Fitting an antibody to the side of a Clostridium four-helix bundle

The side of a helical bundle poses a mixed chemical problem. At this site on a four-helix bundle protein from Clostridium, leucine, valine and isoleucine side chains lie among glutamates, arginines, lysines and amides. A binder has to cover the greasy groups while leaving their polar neighbours either a partner or access to water.

The target sequence is: MKKSVLMEASFNVAVEAVNIYKHLLAKNEYVISKQFLRSATSIGVNIIEAKYSESKKDFIHKFRIALKECNETLYWLELIEYSEEFKIEEVNNISKKCNSILRMIVSSIQTCEKNLDNADNIKAD

The starting binder is an antibody Fv, with these heavy-chain and light-chain variable domains: VH: DVQLVESGGGLVQPGGSRKLSCSASGFTFSRSVMHWVRQAPEKGLEWVAYINPRRGETYYADTVKGRFTISRDDPKNTLFLQMTSLRSEDTAMYYCVRSNYFFGSLNMDFWGQGTTLTVSS VL: DIVMTQATSSVPVTPGESVSISCRSSKSIVPGVPYVSVYWFLQRPGQSPQLLIYRISNRASGVPDRFSGSGSGTAFTLTISRLEAEDVGVYYCMQEYFDTFTFGAGTKLELK

Structure prediction before any mutation:
């Protein structure tokens, strides 16, 4: 259920990223646009892959990858926002969605780490 | 040289209102995240609120939500804190604080001298 | 809700010593997350707080290299090597957690 919300949010980011990508292409920007689109679409891919993880450690690893892709996406969005030539109003909405996704990823990692620590404590006893 | 100068403190009765101001110079105010942080007498620090540049999104500590409003006037390089429904626990030194805006950092790198608000009957 | 715990409220010190100040967070710091980290401030007597350490281990501009920060997870430490008399005051840790900031109660360093 929280996974469903996170997967939907990350898919919406990917859809909006395609629109920003097309905007950059229309302005003959072909380098930043590709890097941005790759990172933005990779967020959801790694979240989906974590759904099928076989261990809590693998789940955390996939979420850390999604986290890194989200950070990279936010970096490109900030760069686009500060550009006189490339800035676009849609950057604000996608940035808010990326920040919301960051919160959900961090919360999931913290919860998963806490559950892993509790299992280790029971074993040690 | 970066300067932040707070004003508008003083004595106020419980339930009263007060507006604090902070005058900024020596940096690009319109691109900086600005905070209010307070310190009650002989106590620790408590973050109160911050406001983003550009879009002006505001964020508040739970202890002041609904009673305090942070705002900025970028042409005048001025930060404000409008306080209402004041309580004795709002008595504190109020600091105007800048975060040096850099990707991934709200670091509270410069603090003003503070202005004292006293809420007493 | 985030709680930052500085278990020691006061530490008597002598110039020349090395001193460590501890801080514990109720929420783990996930590495590599913007707007999620730990900071250290010094408030000297009669002065406004001053940023010492940002993002766990980075010294702020103008801060002497005798100040260092470390830690991970929920446990963080500020270390002052070869303490000087001017280093007395109250040290606060603070956690940034996205749009929220939470200070510890402070640890006072005072000369013996």
């Amino acid at each position: 259920m929280k996974k469903s919300v996170l997967m939907e949010a990350s898919f919406n980011v990917a859809v909006e990223a395609v629109n920003i990508y097309k905007h950059l292409l229309a302005k003959n920007e072909y380098v930043i646009s590709k890097q941005f689109l790759r990172s933005a679409t990779s967020i959801g891919v790694n979240i989906i892959e974590a759904k099928y993880s076989e261990s809590k450690k693998d789940f955390i690893h996939k979420f850390r990858i999604a986290l890194k892709e989200c950070n990279e996406t936010l970096y490109w969005l900030e760069l686009i926002e500060y550009s006189e030539e490339f800035k676009i109003e849609e950057v604000n909405n996608i940035s808010k969605k990326c920040n919301s996704i960051l919160r959900m990823i961090v919360s999931s990692i913290q919860t998963c780490e806490k559950n892993l620590d509790n299992a280790d404590n029971i074993k040690a006893d | 040289d970066v300067q932040l100068v707070e004003s508008g403190g003083g004595l106020v009765q419980p339930g009263g209102s007060r507006k604090l101001s902070c005058s900024a110079s020596g940096f690009t105010f319109s691109r900086s995240v600005m905070h209010w942080v307070r310190q009650a007498p002989e106590k620790g620090l408590e973050w109160v609120a911050y406001i983003n540049p550009r879009r002006g999104e505001t964020y508040y500590a739970d202890t002041v939500k609904g009673r305090f409003t942070i705002s900025r006037d970028d042409p005048k390089n001025t930060l404000f804190l409008q306080m209402t429904s004041l309580r004795s626990e709002d008595t504190a030194m109020y600091y105007c604080v800048r975060s040096n805006y850099f990707f991934g950092s709200l670091n509270m790198d410069f603090w003003g001298q503070g202005t004292t608000l006293t809420v007493s009957s | 809700d985030i709680v930052m715990t500085q278990a020691t409220s006061s530490v008597p010190v002598t110039p020349g010593e090395s001193v460590s100040i501890s801080c514990r967070s109720s929420k783990s710091i996930v590495p590599g997350v913007p707007y999620v980290s730990v900071y250290w401030f010094l408030q000297r007597p009669g002065q406004s707080p001053q940023l010492l350490i940002y993002r766990i281990s980075n010294r702020a501009s103008g801060v002497p290299d005798r100040f260092s920060g470390s830690g991970s997870g929920t446990a963080f430490t500020l270390t002052i090597s070869r303490l000087e008399a001017e280093d007395v005051g109250v040290y606060y840790c603070m956690q940034e957690y996205f749009d929220t900031f939470t200070f510890g109660a402070g640890t006072k360093l005072e000369l013996k």

Residues are numbered sequentially along each chain, not by an antibody scheme. All structures and binding outcomes here are predictions, with no experimental measurements behind them.

At the start, heavy-chain R55 in CDR-H2 rests against target N92, and light-chain V33 in CDR-L1 against target L67 and V106. Is predicted binding worse or better with R55T and V33Q together? Worse. The variant cannot be placed reliably on the target, so neither substitution can be singled out, and the starting design stays.

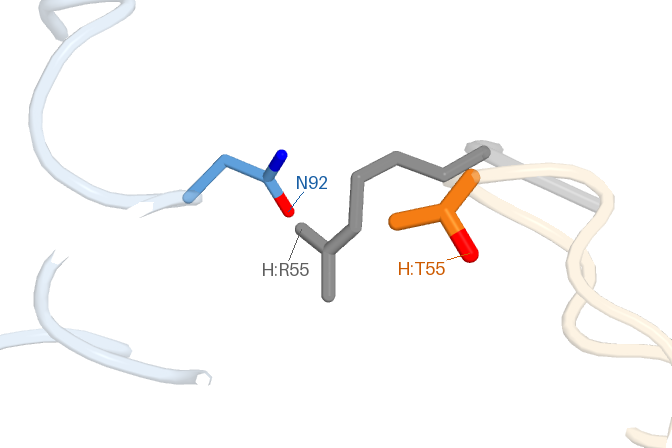
Heavy-chain R55T overlaid on the earlier pose, with the old side chain in gray, the new one in orange and target N92 in blue. These views use one predicted model apiece and draw its polar contacts as dashes; the description keeps to bonds found in a majority of the models.

Light-chain G32 makes a backbone hydrogen bond to target N71. Should we expect G32S to keep, gain or lose binding? It is likely to lose binding, and is dropped. No dependable pose emerges, but the loop may need a backbone shape or a close approach that glycine allows more easily than serine.

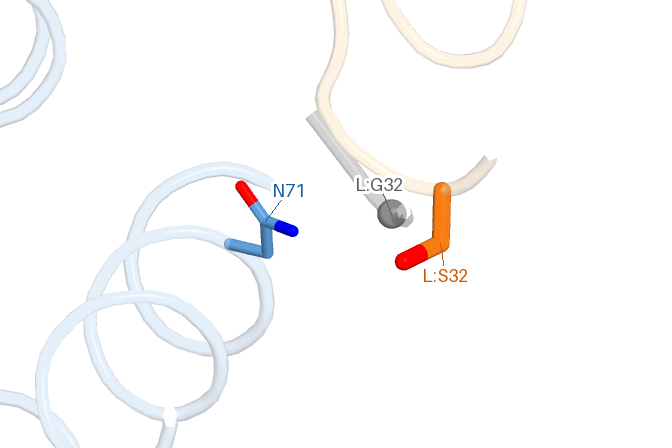
Light-chain G32S overlaid on the earlier pose, beside target N71.

Heavy-chain Y101 in CDR-H3 only grazes target E78, while light-chain V33 lies against target L67 and V106. Does pairing Y101K with V33T leave binding intact? Yes, and it is predicted to improve it, making this the best design so far. K101 still only grazes E78, T33 keeps the V106 contact, and light-chain P34 gains one with target L102. Threonine offers valine's shape with a hydroxyl, which may suit a partly polar surface, though either substitution could be responsible.

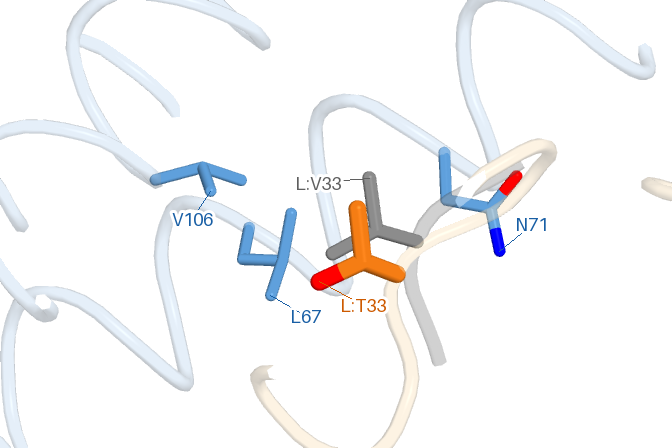
Light-chain V33T with target L67, N71 and V106.

In this design, heavy-chain R54 and R55 both form salt bridges with target E81, and R55 hydrogen-bonds to target N92. Is modelled binding worse or better with R54S and R55V? Worse, so the arginines stay. Serine finds no lasting contact, valine just brushes N92, and light-chain Y97 loses its hydrogen bond to target Q110. Removing both positive partners of E81 is the likely cost.

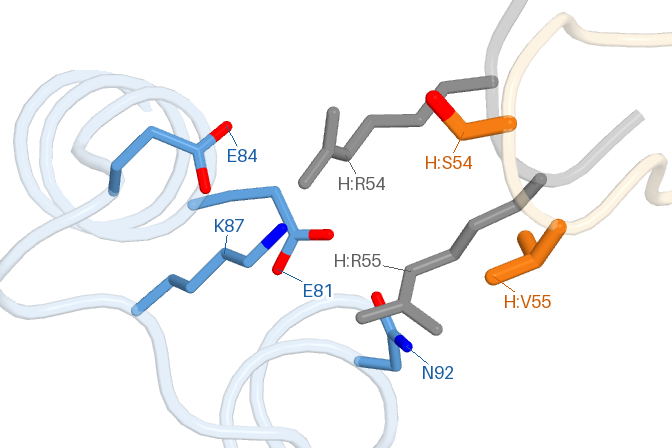
Heavy-chain R54S and R55V with target E81, E84, K87 and N92.

Light-chain T33 sits against target V106. Is T33W expected to keep, gain or lose binding? It is expected to lose a great deal, and threonine stays. The variant has no convincing placement, plausibly because the indole ring is too large for the space between loop and helices.

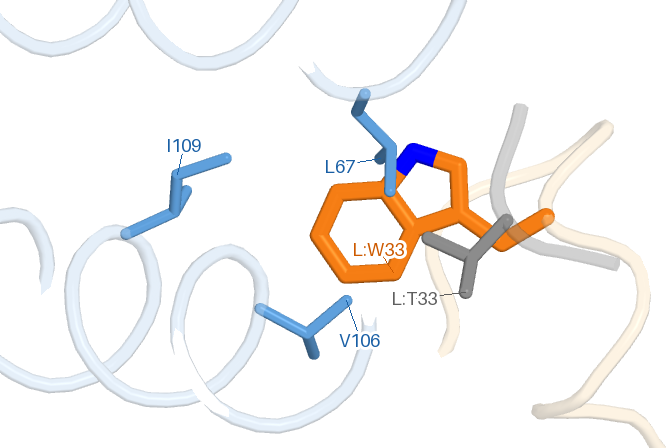
Light-chain T33W with target L67, V106 and I109.

Heavy-chain R55 pairs with target E81 and N92, and light-chain Y97 in CDR-L3 hydrogen-bonds to target Q110. Do R55Y and Y97F leave binding intact? No, they severely impair predicted binding and are discarded. Y55 lies against target E81, E89 and N92, while F97 only skims target R103. Elsewhere, heavy-chain E57 and light-chain Y35 gain hydrogen bonds to target N92 and E78 respectively, and light-chain T33 reaches target L102. These additions apparently cannot make up for the lost salt bridge and hydrogen bonds, although the trial does not separate the two substitutions.

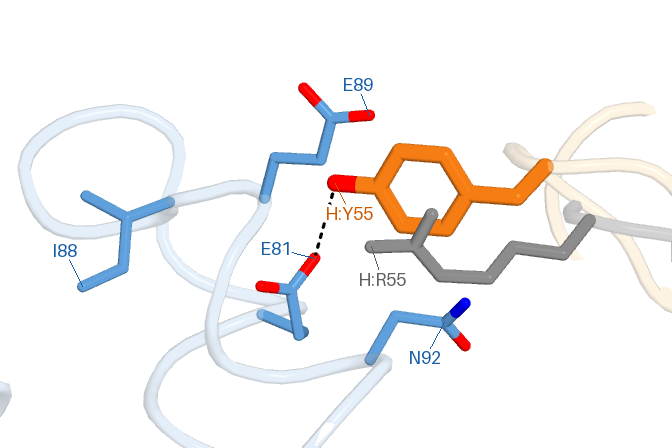
Heavy-chain R55Y with target E81, I88, E89 and N92.

Light-chain T33S takes a methyl group off the threonine that touches target V106. Is computed binding worse or better? Neither; it is about the same, and threonine is retained. Serine makes only glancing contact with target L67 and V106, while light-chain V30 and P31 pick up target Q110 and R64 respectively. The methyl seems dispensable, perhaps because the loop compensates.

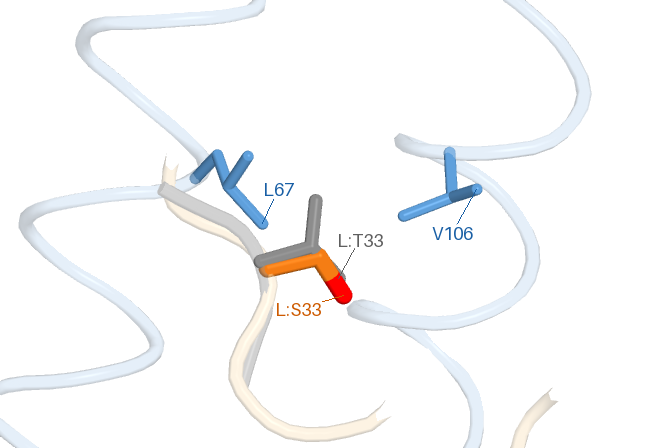
Light-chain T33S with target L67 and V106.

Also in CDR-L1, light-chain S28 makes a backbone hydrogen bond to target Q110, and P31 lightly touches target R64 and L67. Would S28I with P31E keep, gain or lose binding? The pair is likely to gain binding, and both are carried forward. I28 keeps the backbone bond and leans on target E113, while E31 makes a backbone hydrogen bond to R64.

Other contacts shift too. Light-chain T33 trades target V106 for a hydrogen bond to target N71, light-chain V30 meets Q110, and heavy-chain F103 meets target L74, while light-chain P34 leaves target N71 and L102. The benefit may come from isoleucine's larger surface, from a loop that resettles without proline 31, or from both.

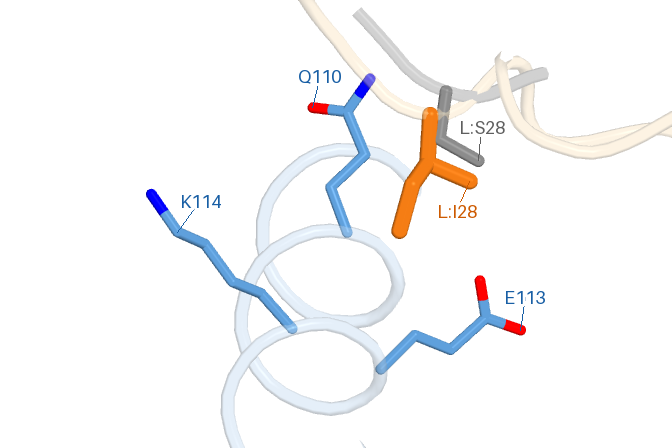
Light-chain S28I with target Q110, E113 and K114.

Light-chain E31 now has its backbone bond to target R64, and light-chain Y35 covers target L74 and L102. Does binding survive E31R and Y35W? Yes, the prediction is essentially untouched, and the pair is not adopted. Both new residues keep the old contacts. A backbone bond need not depend on side-chain charge, which may explain why the reversal is tolerated, and either aromatic ring can apparently cover the leucines.

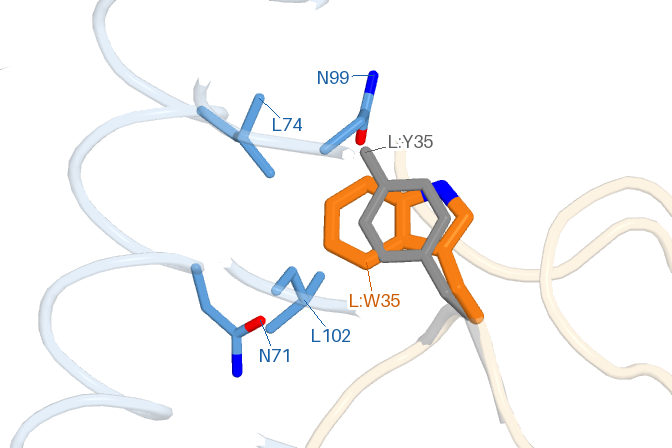
Light-chain Y35W with target N71, L74, N99 and L102.

Light-chain T33 touches target L67 and hydrogen-bonds to N71, while light-chain V36 rests on target V106. Is predicted binding worse or better with T33I and V36Y? Far worse, and neither is kept. There is no trustworthy pose to inspect. Isoleucine removes a hydroxyl and both substitutions add bulk, so lost hydrogen bonding and crowding are both plausible.

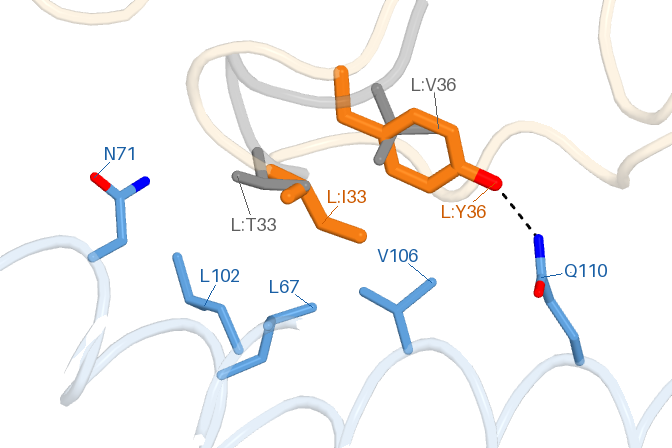
Light-chain T33I and V36Y with target L67, N71, L102, V106 and Q110.

In CDR-L3, light-chain F98 nestles against target L102, R103 and V106, and light-chain D99 forms a salt bridge with R103. Should F98R with D99K keep, gain or lose binding? It is likely to lose heavily, and is set aside. The complex is too uncertain to read, but placing two positive charges beside R103, while removing a ring and a salt bridge, is probably unfavorable.

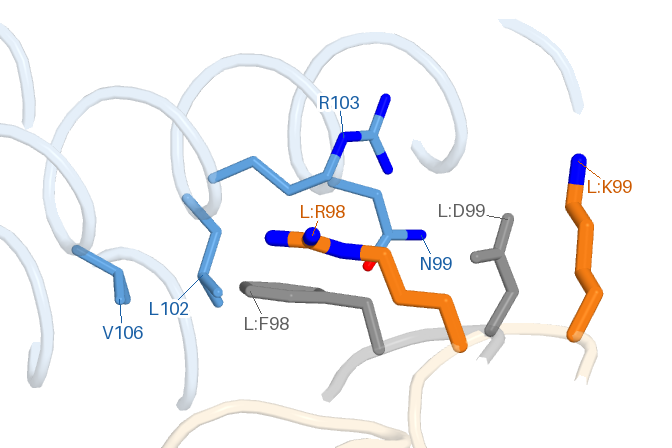
Light-chain F98R and D99K with target N99, L102, R103 and V106.

The best design so far still has light-chain T33 at target L67 and N71, and light-chain V36 at target V106. Do T33I and V36S leave binding intact? No, modelled binding falls sharply, so the design stays as it is. Again no reliable pose appears. Isoleucine 33 is a suspect because it features in both losses involving position 36, but valine 36 may also be hard to replace with either a larger or a smaller residue.

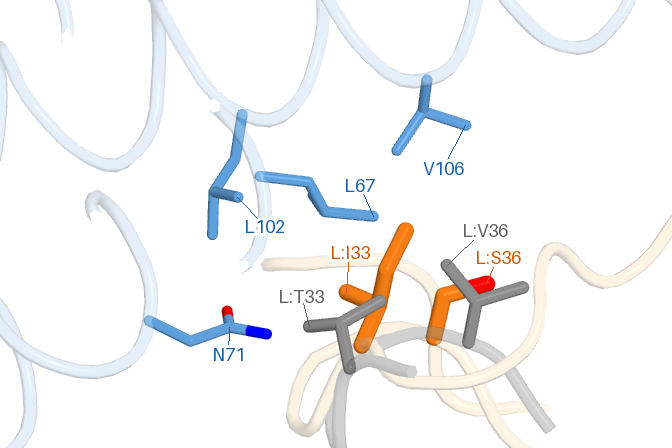
Light-chain T33I and V36S with target L67, N71, L102 and V106.

Light-chain F98Y adds a hydroxyl to the ring lying on target L102, R103 and V106, and D99N neutralizes the partner of R103. Is computed binding worse or better with both? Far worse, and F98 and D99 remain. With no credible pose the cause is uncertain, but burying a hydroxyl, losing the charge pair, or both could account for it.

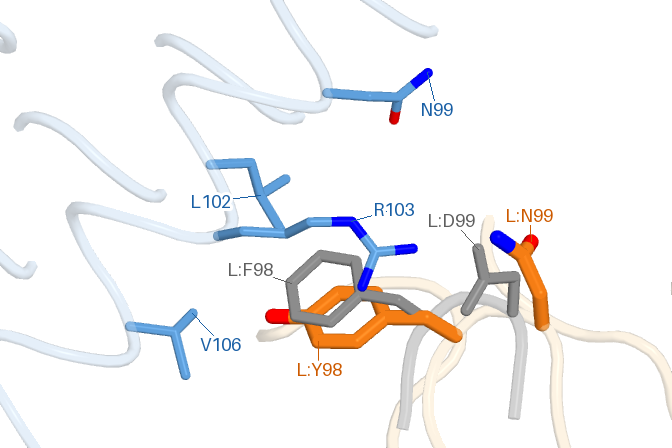
Light-chain F98Y and D99N with target N99, L102, R103 and V106.

Light-chain E96 in CDR-L3 has no persistent contact with the target. Is E96R expected to keep, gain or lose binding? It is expected to gain, and it joins the best design so far. Arginine makes no persistent contact either, and heavy-chain F103 loses touch with target L74, so the contacts do not explain the gain. An effect on overall charge or loop shape is possible.

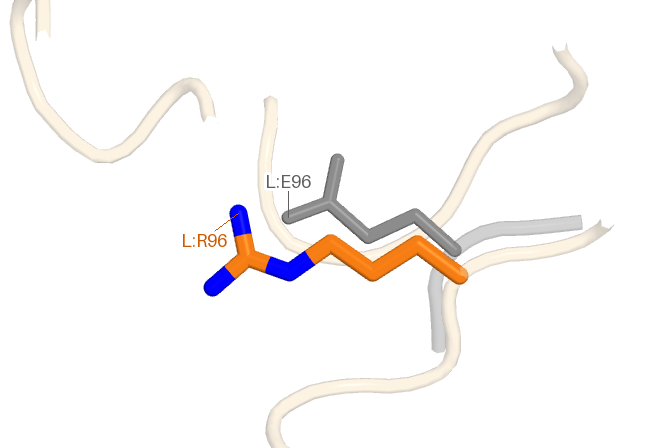
Light-chain E96R, with no target residue near enough to be drawn.

Light-chain K27 in CDR-L1 just brushes target Q110. Does K27R leave binding intact? Yes, predicted binding is essentially unchanged, and lysine stays. Arginine makes the same faint contact, as seems reasonable for a charge-preserving swap at the rim.

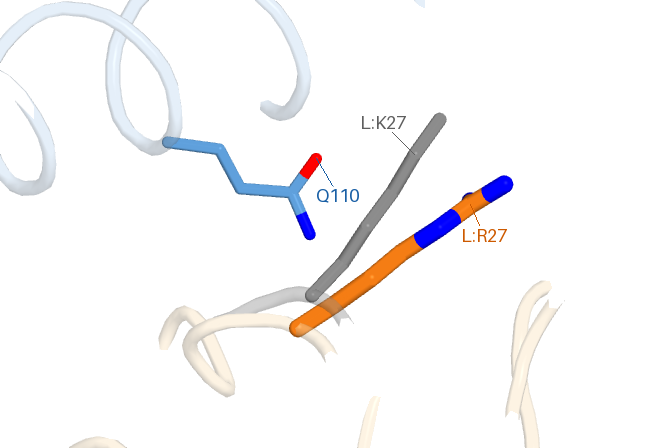
Light-chain K27R with target Q110.

The best design overall carries heavy-chain Y101K and light-chain S28I, P31E, V33T and E96R. It is predicted to bind far better than the start, with moderate confidence in the modelled interface.

Its sequence is: VH: DVQLVESGGGLVQPGGSRKLSCSASGFTFSRSVMHWVRQAPEKGLEWVAYINPRRGETYYADTVKGRFTISRDDPKNTLFLQMTSLRSEDTAMYYCVRSNKFFGSLNMDFWGQGTTLTVSS VL: DIVMTQATSSVPVTPGESVSISCRSSKIIVEGTPYVSVYWFLQRPGQSPQLLIYRISNRASGVPDRFSGSGSGTAFTLTISRLEAEDVGVYYCMQRYFDTFTFGAGTKLELK

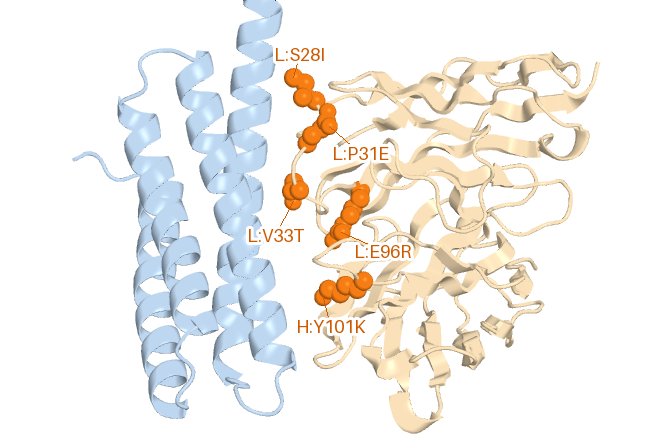
The final complex, with the target in pale blue, the binder in pale orange and side chains that differ from the start as orange spheres.

The predictions favor a binder that covers the target's hydrophobic strip and pairs with the charges around it. Light-chain V30, Y35, V36 and F98 cover target L74, L102, V106 and I109, while heavy-chain F103 meets target Y75. Acidic light-chain D99 pairs with target R103, and basic heavy-chain R54 and R55 with target E81. CDR-L1 adds backbone hydrogen bonds to target Q110, R64 and N71, and does best with glycine at light-chain 32 and a small hydroxyl-bearing residue at 33. Isoleucine at light-chain 28 is favored alongside replacement of proline 31, where either charge appears acceptable, and arginine is favored over glutamate at light-chain 96.

The predictions argue against bulk at light-chain 33 and, on the evidence of paired substitutions, against removing the CDR-H2 arginines, replacing light-chain V36, or making even conservative changes to light-chain F98 and D99 together.